Nanobody recognition of a Bradyrhizobium RelE/ParE family toxin

The target is a type II toxin-antitoxin system RelE/ParE family toxin from Bradyrhizobium.

Target sequence: MRPVKLRFAPRARNDIDDIHEYIAERNKRAATAVVRQIRLTCELLARYPRLGRETDMPEVKVFPTSRYPYLIYHRITEQEIIIIHVRDGRRDTPKAGELGT

Starting nanobody, numbered sequentially along the chain: DVQLVESGGGLVQPGGSLRLSCAASGFNVNLYIMGWFRQAPGKEREFIGAISWDGSETYYAISERGRFTISRDNSKNTLYLQMNSLRPEDTAVYYCAAIFELATTVTDPEDYNYWGQGTLVTVSS

In silico complex, binder last:
Amino acid sequence: MRPVKLRFAPRARNDIDDIHEYIAERNKRAATAVVRQIRLTCELLARYPRLGRETDMPEVKVFPTSRYPYLIYHRITEQEIIIIHVRDGRRDTPKAGELGT
Amino acid sequence: DVQLVESGGGLVQPGGSLRLSCAASGFNVNLYIMGWFRQAPGKEREFIGAISWDGSETYYAISERGRFTISRDNSKNTLYLQMNSLRPEDTAVYYCAAIFELATTVTDPEDYNYWGQGTLVTVSS
Repeated sequence: MRPVKLRFAPRARNDIDDIHEYIAERNKRAATAVVRQIRLTCELLARYPRLGRETDMPEVKVFPTSRYPYLIYHRITEQEIIIIHVRDGRRDTPKAGELGT
Repeated sequence: DVQLVESGGGLVQPGGSLRLSCAASGFNVNLYIMGWFRQAPGKEREFIGAISWDGSETYYAISERGRFTISRDNSKNTLYLQMNSLRPEDTAVYYCAAIFELATTVTDPEDYNYWGQGTLVTVSS
């Protein structure tokens, strides 16, 4: 199955940048590894869009990274997957207003 | 402010070589795929190649295979394009660009987030 086009909303790009900067203050190699895992997880979702689980928000799914405690919130259409939010899985689930449109 | 500034363009004879540089500022370059495009007069912007955010993978347009080499030095926030065996058909404005995501393609200019102003390369006797 061919992967759909992968895009990142501005909030998701900021989330990944914040994650990278936070970790890189202590360990630049670890920061690179975390970002690589997040990107690989997003690419997996583009290839296998059924992997994500439904959320209470319409058309929003969530999928966890495998080695790190991050949740990948995303929307899927026939043409693309849009990563809308990336966050630490130990925090509360974001509300619809926090994800924007 | 985000900036991508290309340099190293100029006039070169056919068969010659030229190295372009792209200085990046105002964003975390470590998170972006960097690409090179060119645009000849009257033509659409053409993908040349791209290099992954950590430098581990490179992607080249089939037509440019073997003559051009992309590299990056993230410690200097700089992207490079080494061009060898230049031909008059390589005459164009060369653009540096940055794209955050990698899942399906790096060849579509509409997907790139940031662009430089371009540097002119002229290949002529």

The structures and binding effects described here, however plausible, are computed rather than measured.

The first variant changes binder glutamate 101 to tryptophan, in the CDR3 loop, and its predicted binding is inferior to that of the starting design, which remains the reference. Glu101 lies against Leu6 and Phe8 on a target strand. With Trp101 the binder cannot be placed reliably, so it is only an inference that the indole is too bulky for this nonpolar patch.

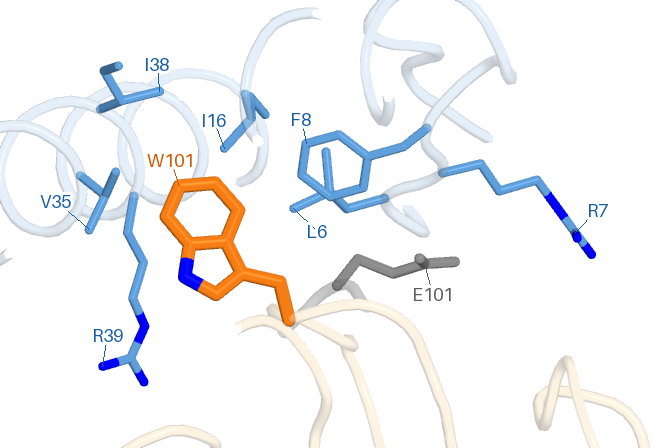
Glutamate 101 to tryptophan near target Leu6, Phe8 and Arg39, with the old side chain gray, the new one orange and target residues blue. In every panel, a dashed line is a polar contact in that particular model; only those that persist from model to model count as bonds in the text.

With tyrosine 32 mutated to phenylalanine in CDR1, the binder's modelled grip is far looser than before. Tyr32 only grazes target Arg39, yet removing its hydroxyl leaves no dependable model of the complex. So marginal a contact does not explain the loss.

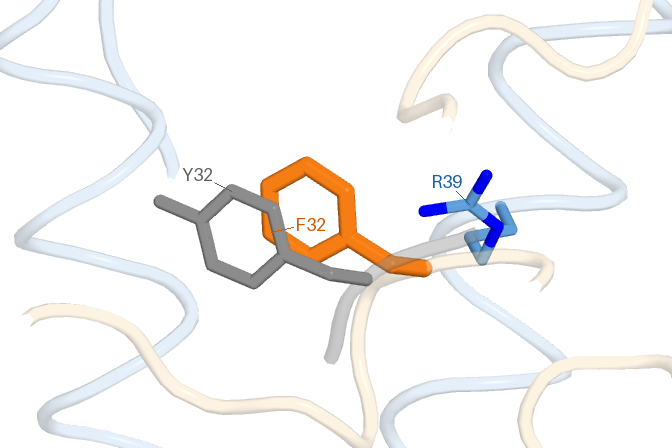
Tyrosine 32 to phenylalanine, beside target Arg39.

Carrying tryptophan 53 to phenylalanine in CDR2, the nanobody is predicted to be a stronger binder, and it becomes the reference. Phe53 covers the same helical residues of the target as Trp53: Thr32, Val35, Arg36 and Arg39. Binder Asp54 now meets Thr32, while binder Ala103 and Thr104 leave target Leu6 and Lys5. The smaller ring may let CDR2 settle more comfortably against the helix.

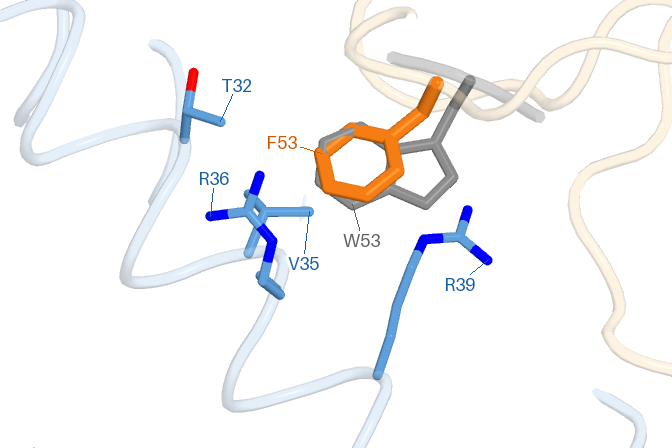
Tryptophan 53 to phenylalanine, with target Thr32, Val35, Arg36 and Arg39.

The asparagine 28 to threonine variant, in CDR1, greatly underperforms the reference in computed binding. Asn28 hydrogen-bonds to Asp17 and His20 on a target helix, whereas the variant has no well-defined bound position. Threonine is also polar, but its shorter, branched side chain may not reach these partners.

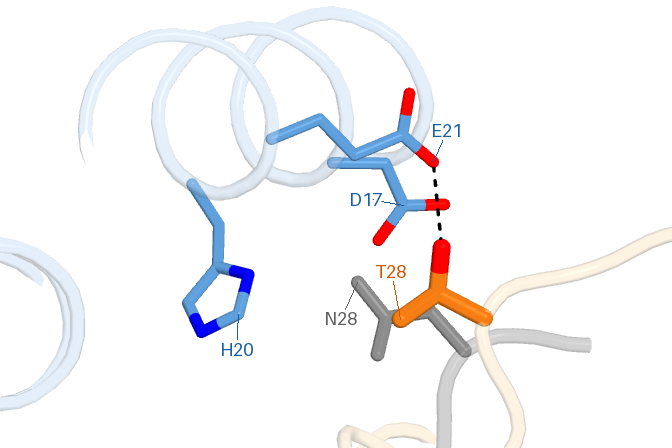
Asparagine 28 to threonine, with target Asp17, His20 and Glu21.

Set against the reference, the asparagine 113 to glutamate variant in CDR3 shows superior predicted binding. Asn113 scarcely reaches target Arg13, while Glu113 forms a salt bridge with it. The added length and negative charge probably turn a glancing contact into a useful one. Glu113 joins Phe53 in the reference.

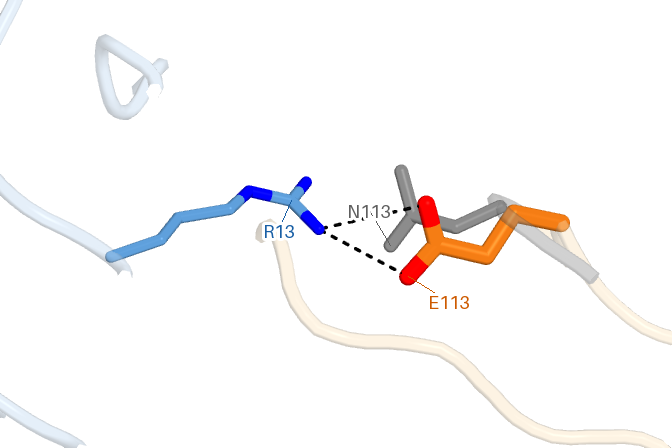
Asparagine 113 to glutamate, beside target Arg13.

Mutating glutamate 57 to tryptophan in CDR2 makes the predicted grip much looser. Glu57 pairs with the positive charge of target Arg36, and the variant yields no trustworthy complex. An indole can stack on arginine, but here it apparently cannot replace the salt bridge.

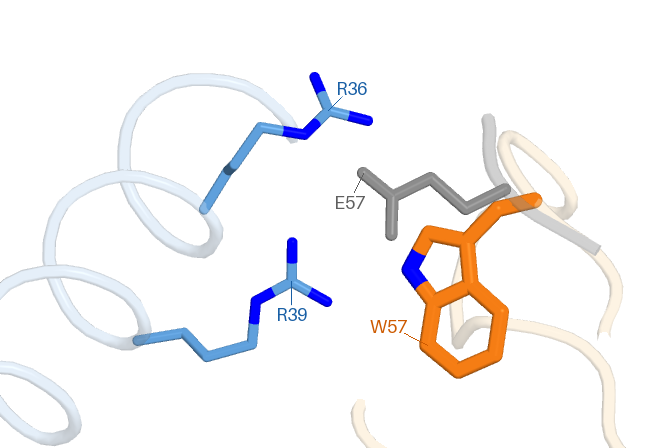
Glutamate 57 to tryptophan, with target Arg36 and Arg39.

With phenylalanine 100 changed to tyrosine in CDR3, the nanobody is expected to be a weaker binder than the reference. Tyr100 still rests on target Phe8 and Arg13, but the hydrogen bond from its backbone to target Arg39 disappears, as does the contact of binder Leu102 with target Glu43. Making room for the hydroxyl may displace the loop.

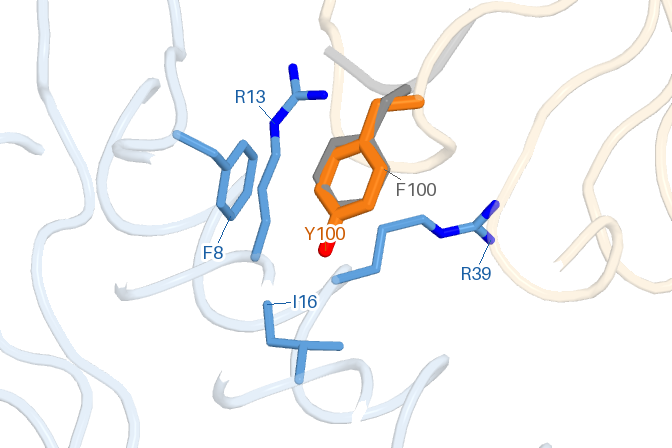
Phenylalanine 100 to tyrosine, with target Phe8, Arg13, Ile16 and Arg39.

The phenylalanine 100 to leucine variant falls far below the reference in modelled binding. Its placement is uncertain, so no new contacts can be assigned. Leucine is nonpolar but lacks the flat face that Phe100 offers target Phe8 and Arg13, which suggests that hydrophobicity alone is insufficient here.

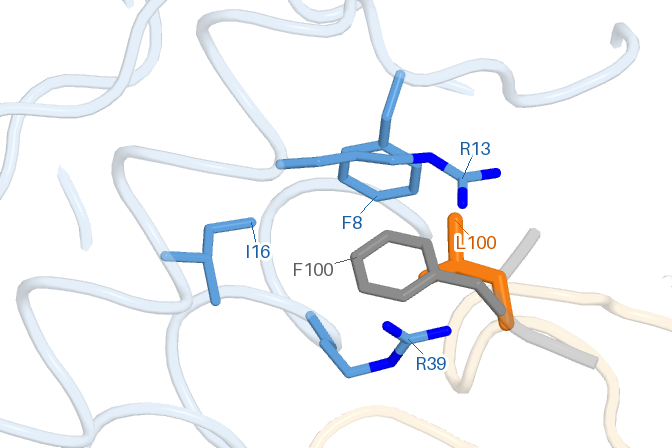
Phenylalanine 100 to leucine, laid onto the reference pose near target Phe8 and Arg13.

When the asparagine 28 to arginine variant is compared with the reference, its predicted binding is far inferior. Arg28 replaces a hydrogen bond to target Asp17 with salt bridges to Asp17 and Glu21. However, binder Asn30, Phe53 and Asp54 lose their packing against target His20, Arg36 and Thr32, respectively. The long side chain seems to gain its charge pairing at the expense of the wider fit.

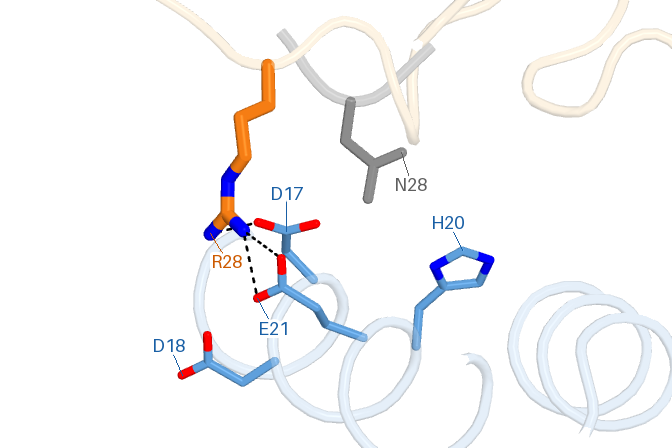
Asparagine 28 to arginine, with target Asp17, His20 and Glu21.

After mutation of serine 56 to tryptophan in CDR2, the computed grip is about as tight as before. Ser56 hydrogen-bonds to target Arg36, and Trp56 lies against that arginine instead. The interactions appear to be of similar value, and the reference keeps serine.

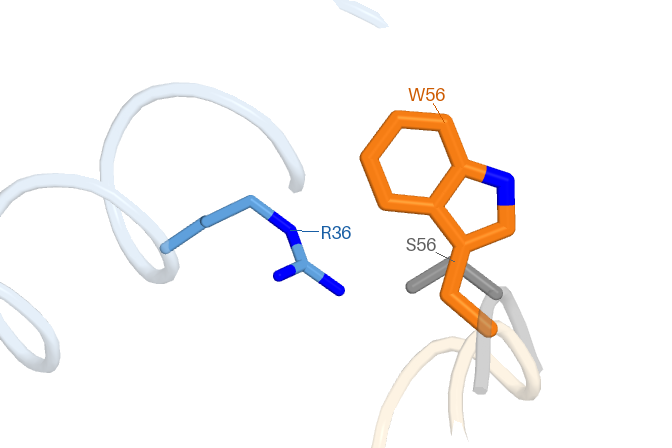
Serine 56 to tryptophan, beside target Arg36.

Carrying aspartate 54 to isoleucine in CDR2, the nanobody is predicted to bind far more weakly than the reference. Asp54 touches target Thr32 and forms a salt bridge with Arg36. No convincing bound arrangement emerges with Ile54, plausibly because a branched hydrocarbon offers the arginine neither charge nor hydrogen bonds.

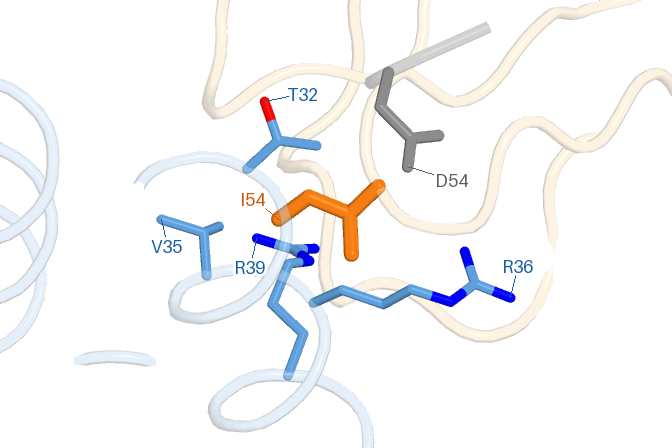
Aspartate 54 to isoleucine, laid onto the reference pose near target Thr32 and Arg36.

The phenylalanine 100 to aspartate variant underperforms the reference by a wide margin in predicted binding. The ring that meets target Phe8 and Arg13 is gone, and the bound geometry becomes uncertain. Although an acid could in principle pair with Arg13, lost packing and the cost of desolvating a charge probably dominate.

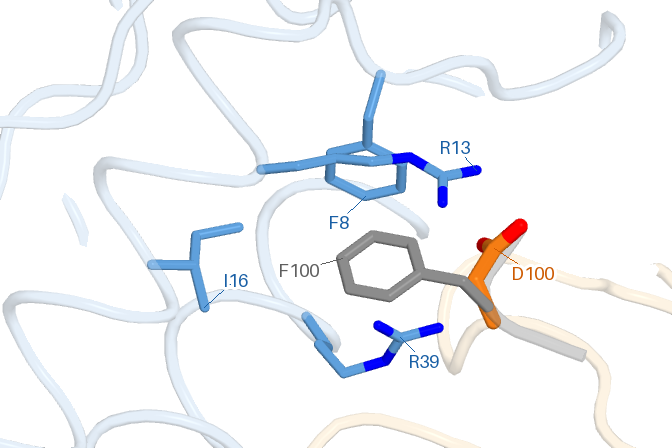
Phenylalanine 100 to aspartate, overlaid on the reference pose with target Phe8, Arg13 and Ile16.

Set beside the reference, the phenylalanine 100 to glutamate variant is also far inferior in computed binding. The longer acid gives no reliable complex either, so short reach alone is unlikely to explain the aspartate result. The surface formed by target Phe8 and Arg13 appears to prefer a plain aromatic ring.

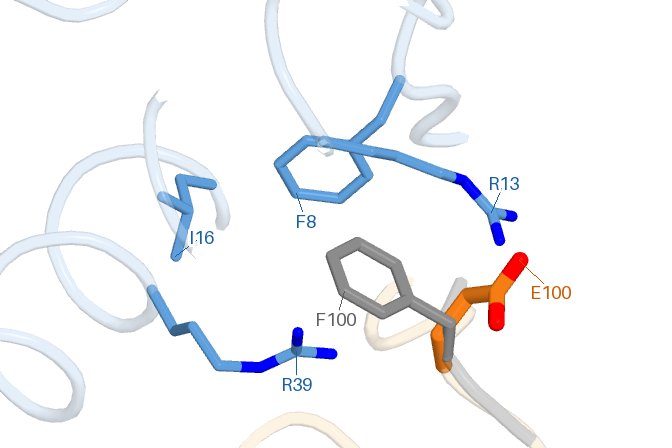
Phenylalanine 100 to glutamate, overlaid on the reference pose with target Phe8, Arg13 and Arg39.

With leucine 31 mutated to valine in CDR1, the modelled grip is much looser than before. Leu31 spans target Ile16, Asp17, His20 and Val35. Val31 retains His20 and Val35, and its backbone gains a hydrogen bond to target Arg39, but it no longer reaches Ile16 or Asp17. The shorter side chain probably leaves that part of the helix poorly covered.

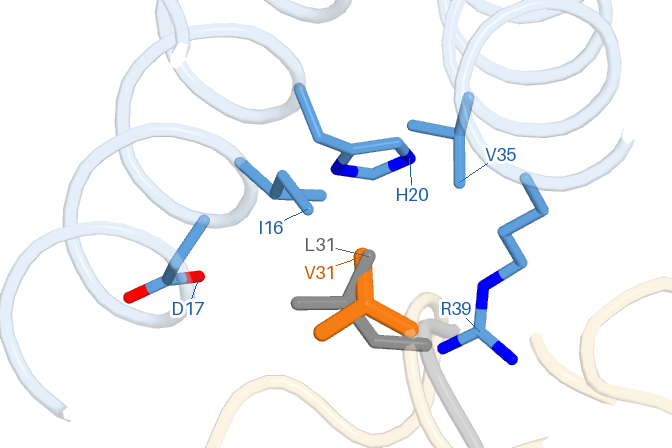
Leucine 31 to valine, with target Ile16, Asp17, His20, Val35 and Arg39.

Bearing tyrosine 32 to leucine, the nanobody is expected to be a far weaker binder. In the current reference Tyr32 merely brushes target Arg13, and the Leu32 variant cannot be positioned with confidence. Direct contacts again fail to explain the result. Since phenylalanine also fares badly, the whole phenol side chain may help support the binder's loops.

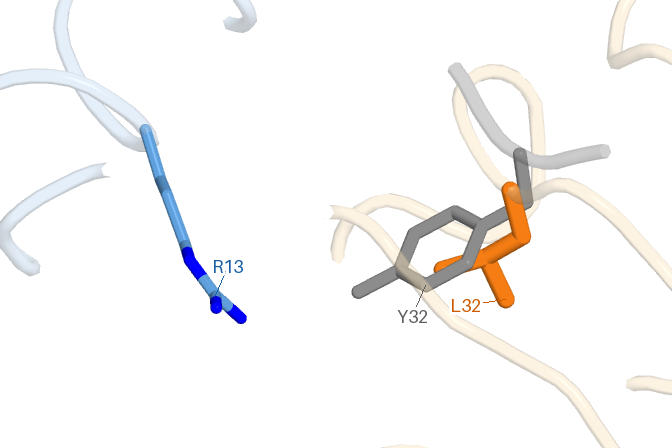
Tyrosine 32 to leucine, beside target Arg13.

The glutamate 101 to leucine variant greatly outperforms the reference in predicted binding. Before the mutation, Glu101 lies against target Arg7 and hydrogen-bonds to the backbone of Phe8, whereas Leu101 nestles against target Phe8 and Arg39. Elsewhere, binder Glu57 gains a salt bridge to Arg39, and binder Ser56 loses its hydrogen bond to target Arg36. A medium-sized nonpolar side chain probably suits this surface, avoiding both glutamate's desolvation cost and tryptophan's bulk. Leu101 is carried forward with Phe53 and Glu113.

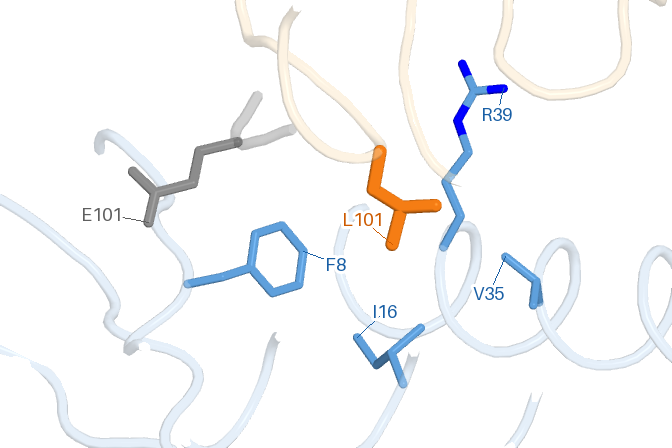
Glutamate 101 to leucine near target Phe8 and Arg39, with the old binder laid onto the new pose.

Compared with this new reference, the leucine 101 to proline variant has far inferior modelled binding. It gives up the side chain that meets target Phe8 and Arg39, and no clear binding mode remains. Proline also restricts the backbone and lacks an amide hydrogen, so it may distort CDR3.

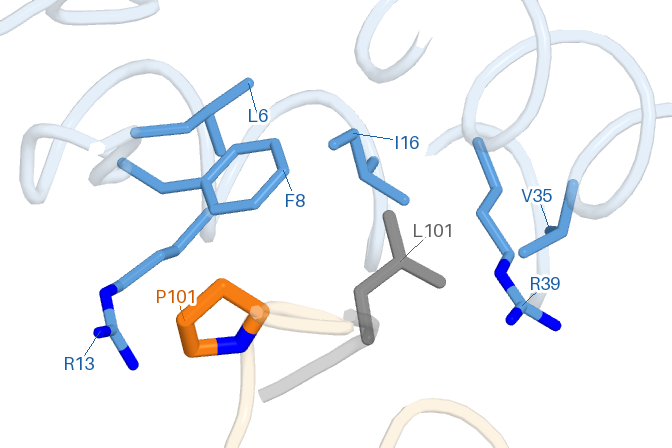
Leucine 101 to proline, laid onto the reference pose near target Phe8 and Arg39.

Changing leucine 102 to arginine in CDR3 loosens the predicted grip. Leu102 sits among target Leu6, Phe8, Arg39 and Glu43. Arg102 hydrogen-bonds to the backbone of Leu6 but brings its positive charge close to target Lys5. Binder Leu101 shifts from Arg39 to target Ile16 and Val35, and binder Ala103 meets Glu43. These new contacts apparently do not offset the repulsion and lost packing.

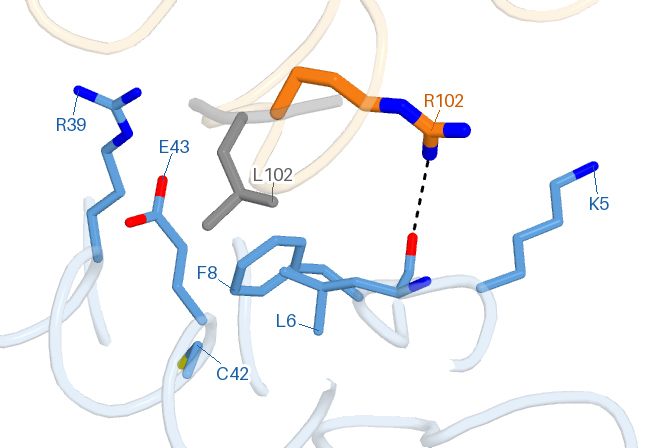
Leucine 102 to arginine, with target Lys5, Leu6, Phe8 and Glu43.

Carrying asparagine 28 to aspartate, the nanobody is predicted to be a weaker binder than the reference. Asn28 hydrogen-bonds to target Asp17 and His20, whereas the similarly shaped Asp28 places a negative charge beside Asp17. Repulsion and the loss of the amide donor probably outweigh a new hydrogen bond from binder Thr104 to the backbone of target Leu6.

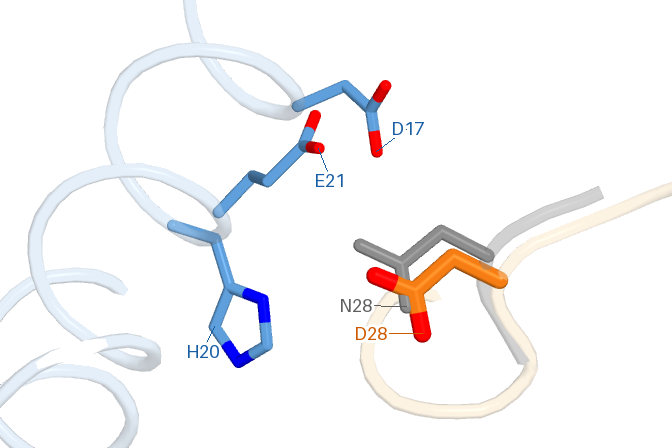
Asparagine 28 to aspartate, with target Asp17, His20 and Glu21.

The highest-ranked design of the series combines tryptophan 53 to phenylalanine, glutamate 101 to leucine and asparagine 113 to glutamate. It is predicted to bind far better than the starting nanobody, and its interface is modelled with confidence.

Final sequence: DVQLVESGGGLVQPGGSLRLSCAASGFNVNLYIMGWFRQAPGKEREFIGAISFDGSETYYAISERGRFTISRDNSKNTLYLQMNSLRPEDTAVYYCAAIFLLATTVTDPEDYEYWGQGTLVTVSS

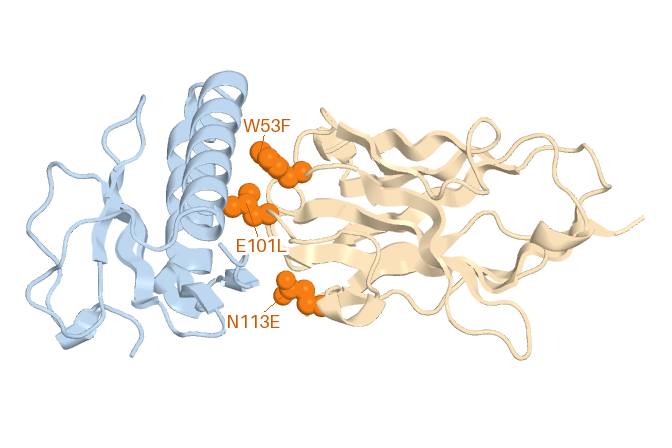
The whole final complex, with the target pale blue, the binder pale orange and the side chains that differ from the start as orange spheres.

Against this target, the predictions favor a nonpolar core of closely fitted side chains. Binder Leu31 covers target Ile16, Asp17, His20 and Val35, and binder Phe53 lies along target Val35, Arg36 and Arg39. In CDR3, Phe100, Leu101 and Leu102 gather around target Phe8. Size and shape matter: leucine is preferred to valine at 31, phenylalanine to tryptophan at 53, and phenylalanine to tyrosine, leucine or an acid at 100. Position 101 does best with leucine rather than glutamate, tryptophan or proline.

Around that core, the predictions favor acids facing the target's basic residues, with binder Asp54, Glu57, Asp111 and Glu113 pairing with target Arg36, Arg39, Lys5 and Arg13, respectively, although Asp111 is never varied. They also favor the neutral amide of binder Asn28 opposite target Asp17 and His20, and keeping binder Tyr32 despite its slight contact. Binder position 56 tolerates either serine or tryptophan. They disfavor trading the CDR2 acids for hydrophobic groups, placing like charges beside target Lys5 or Asp17, and adding salt bridges at the cost of the surrounding packing.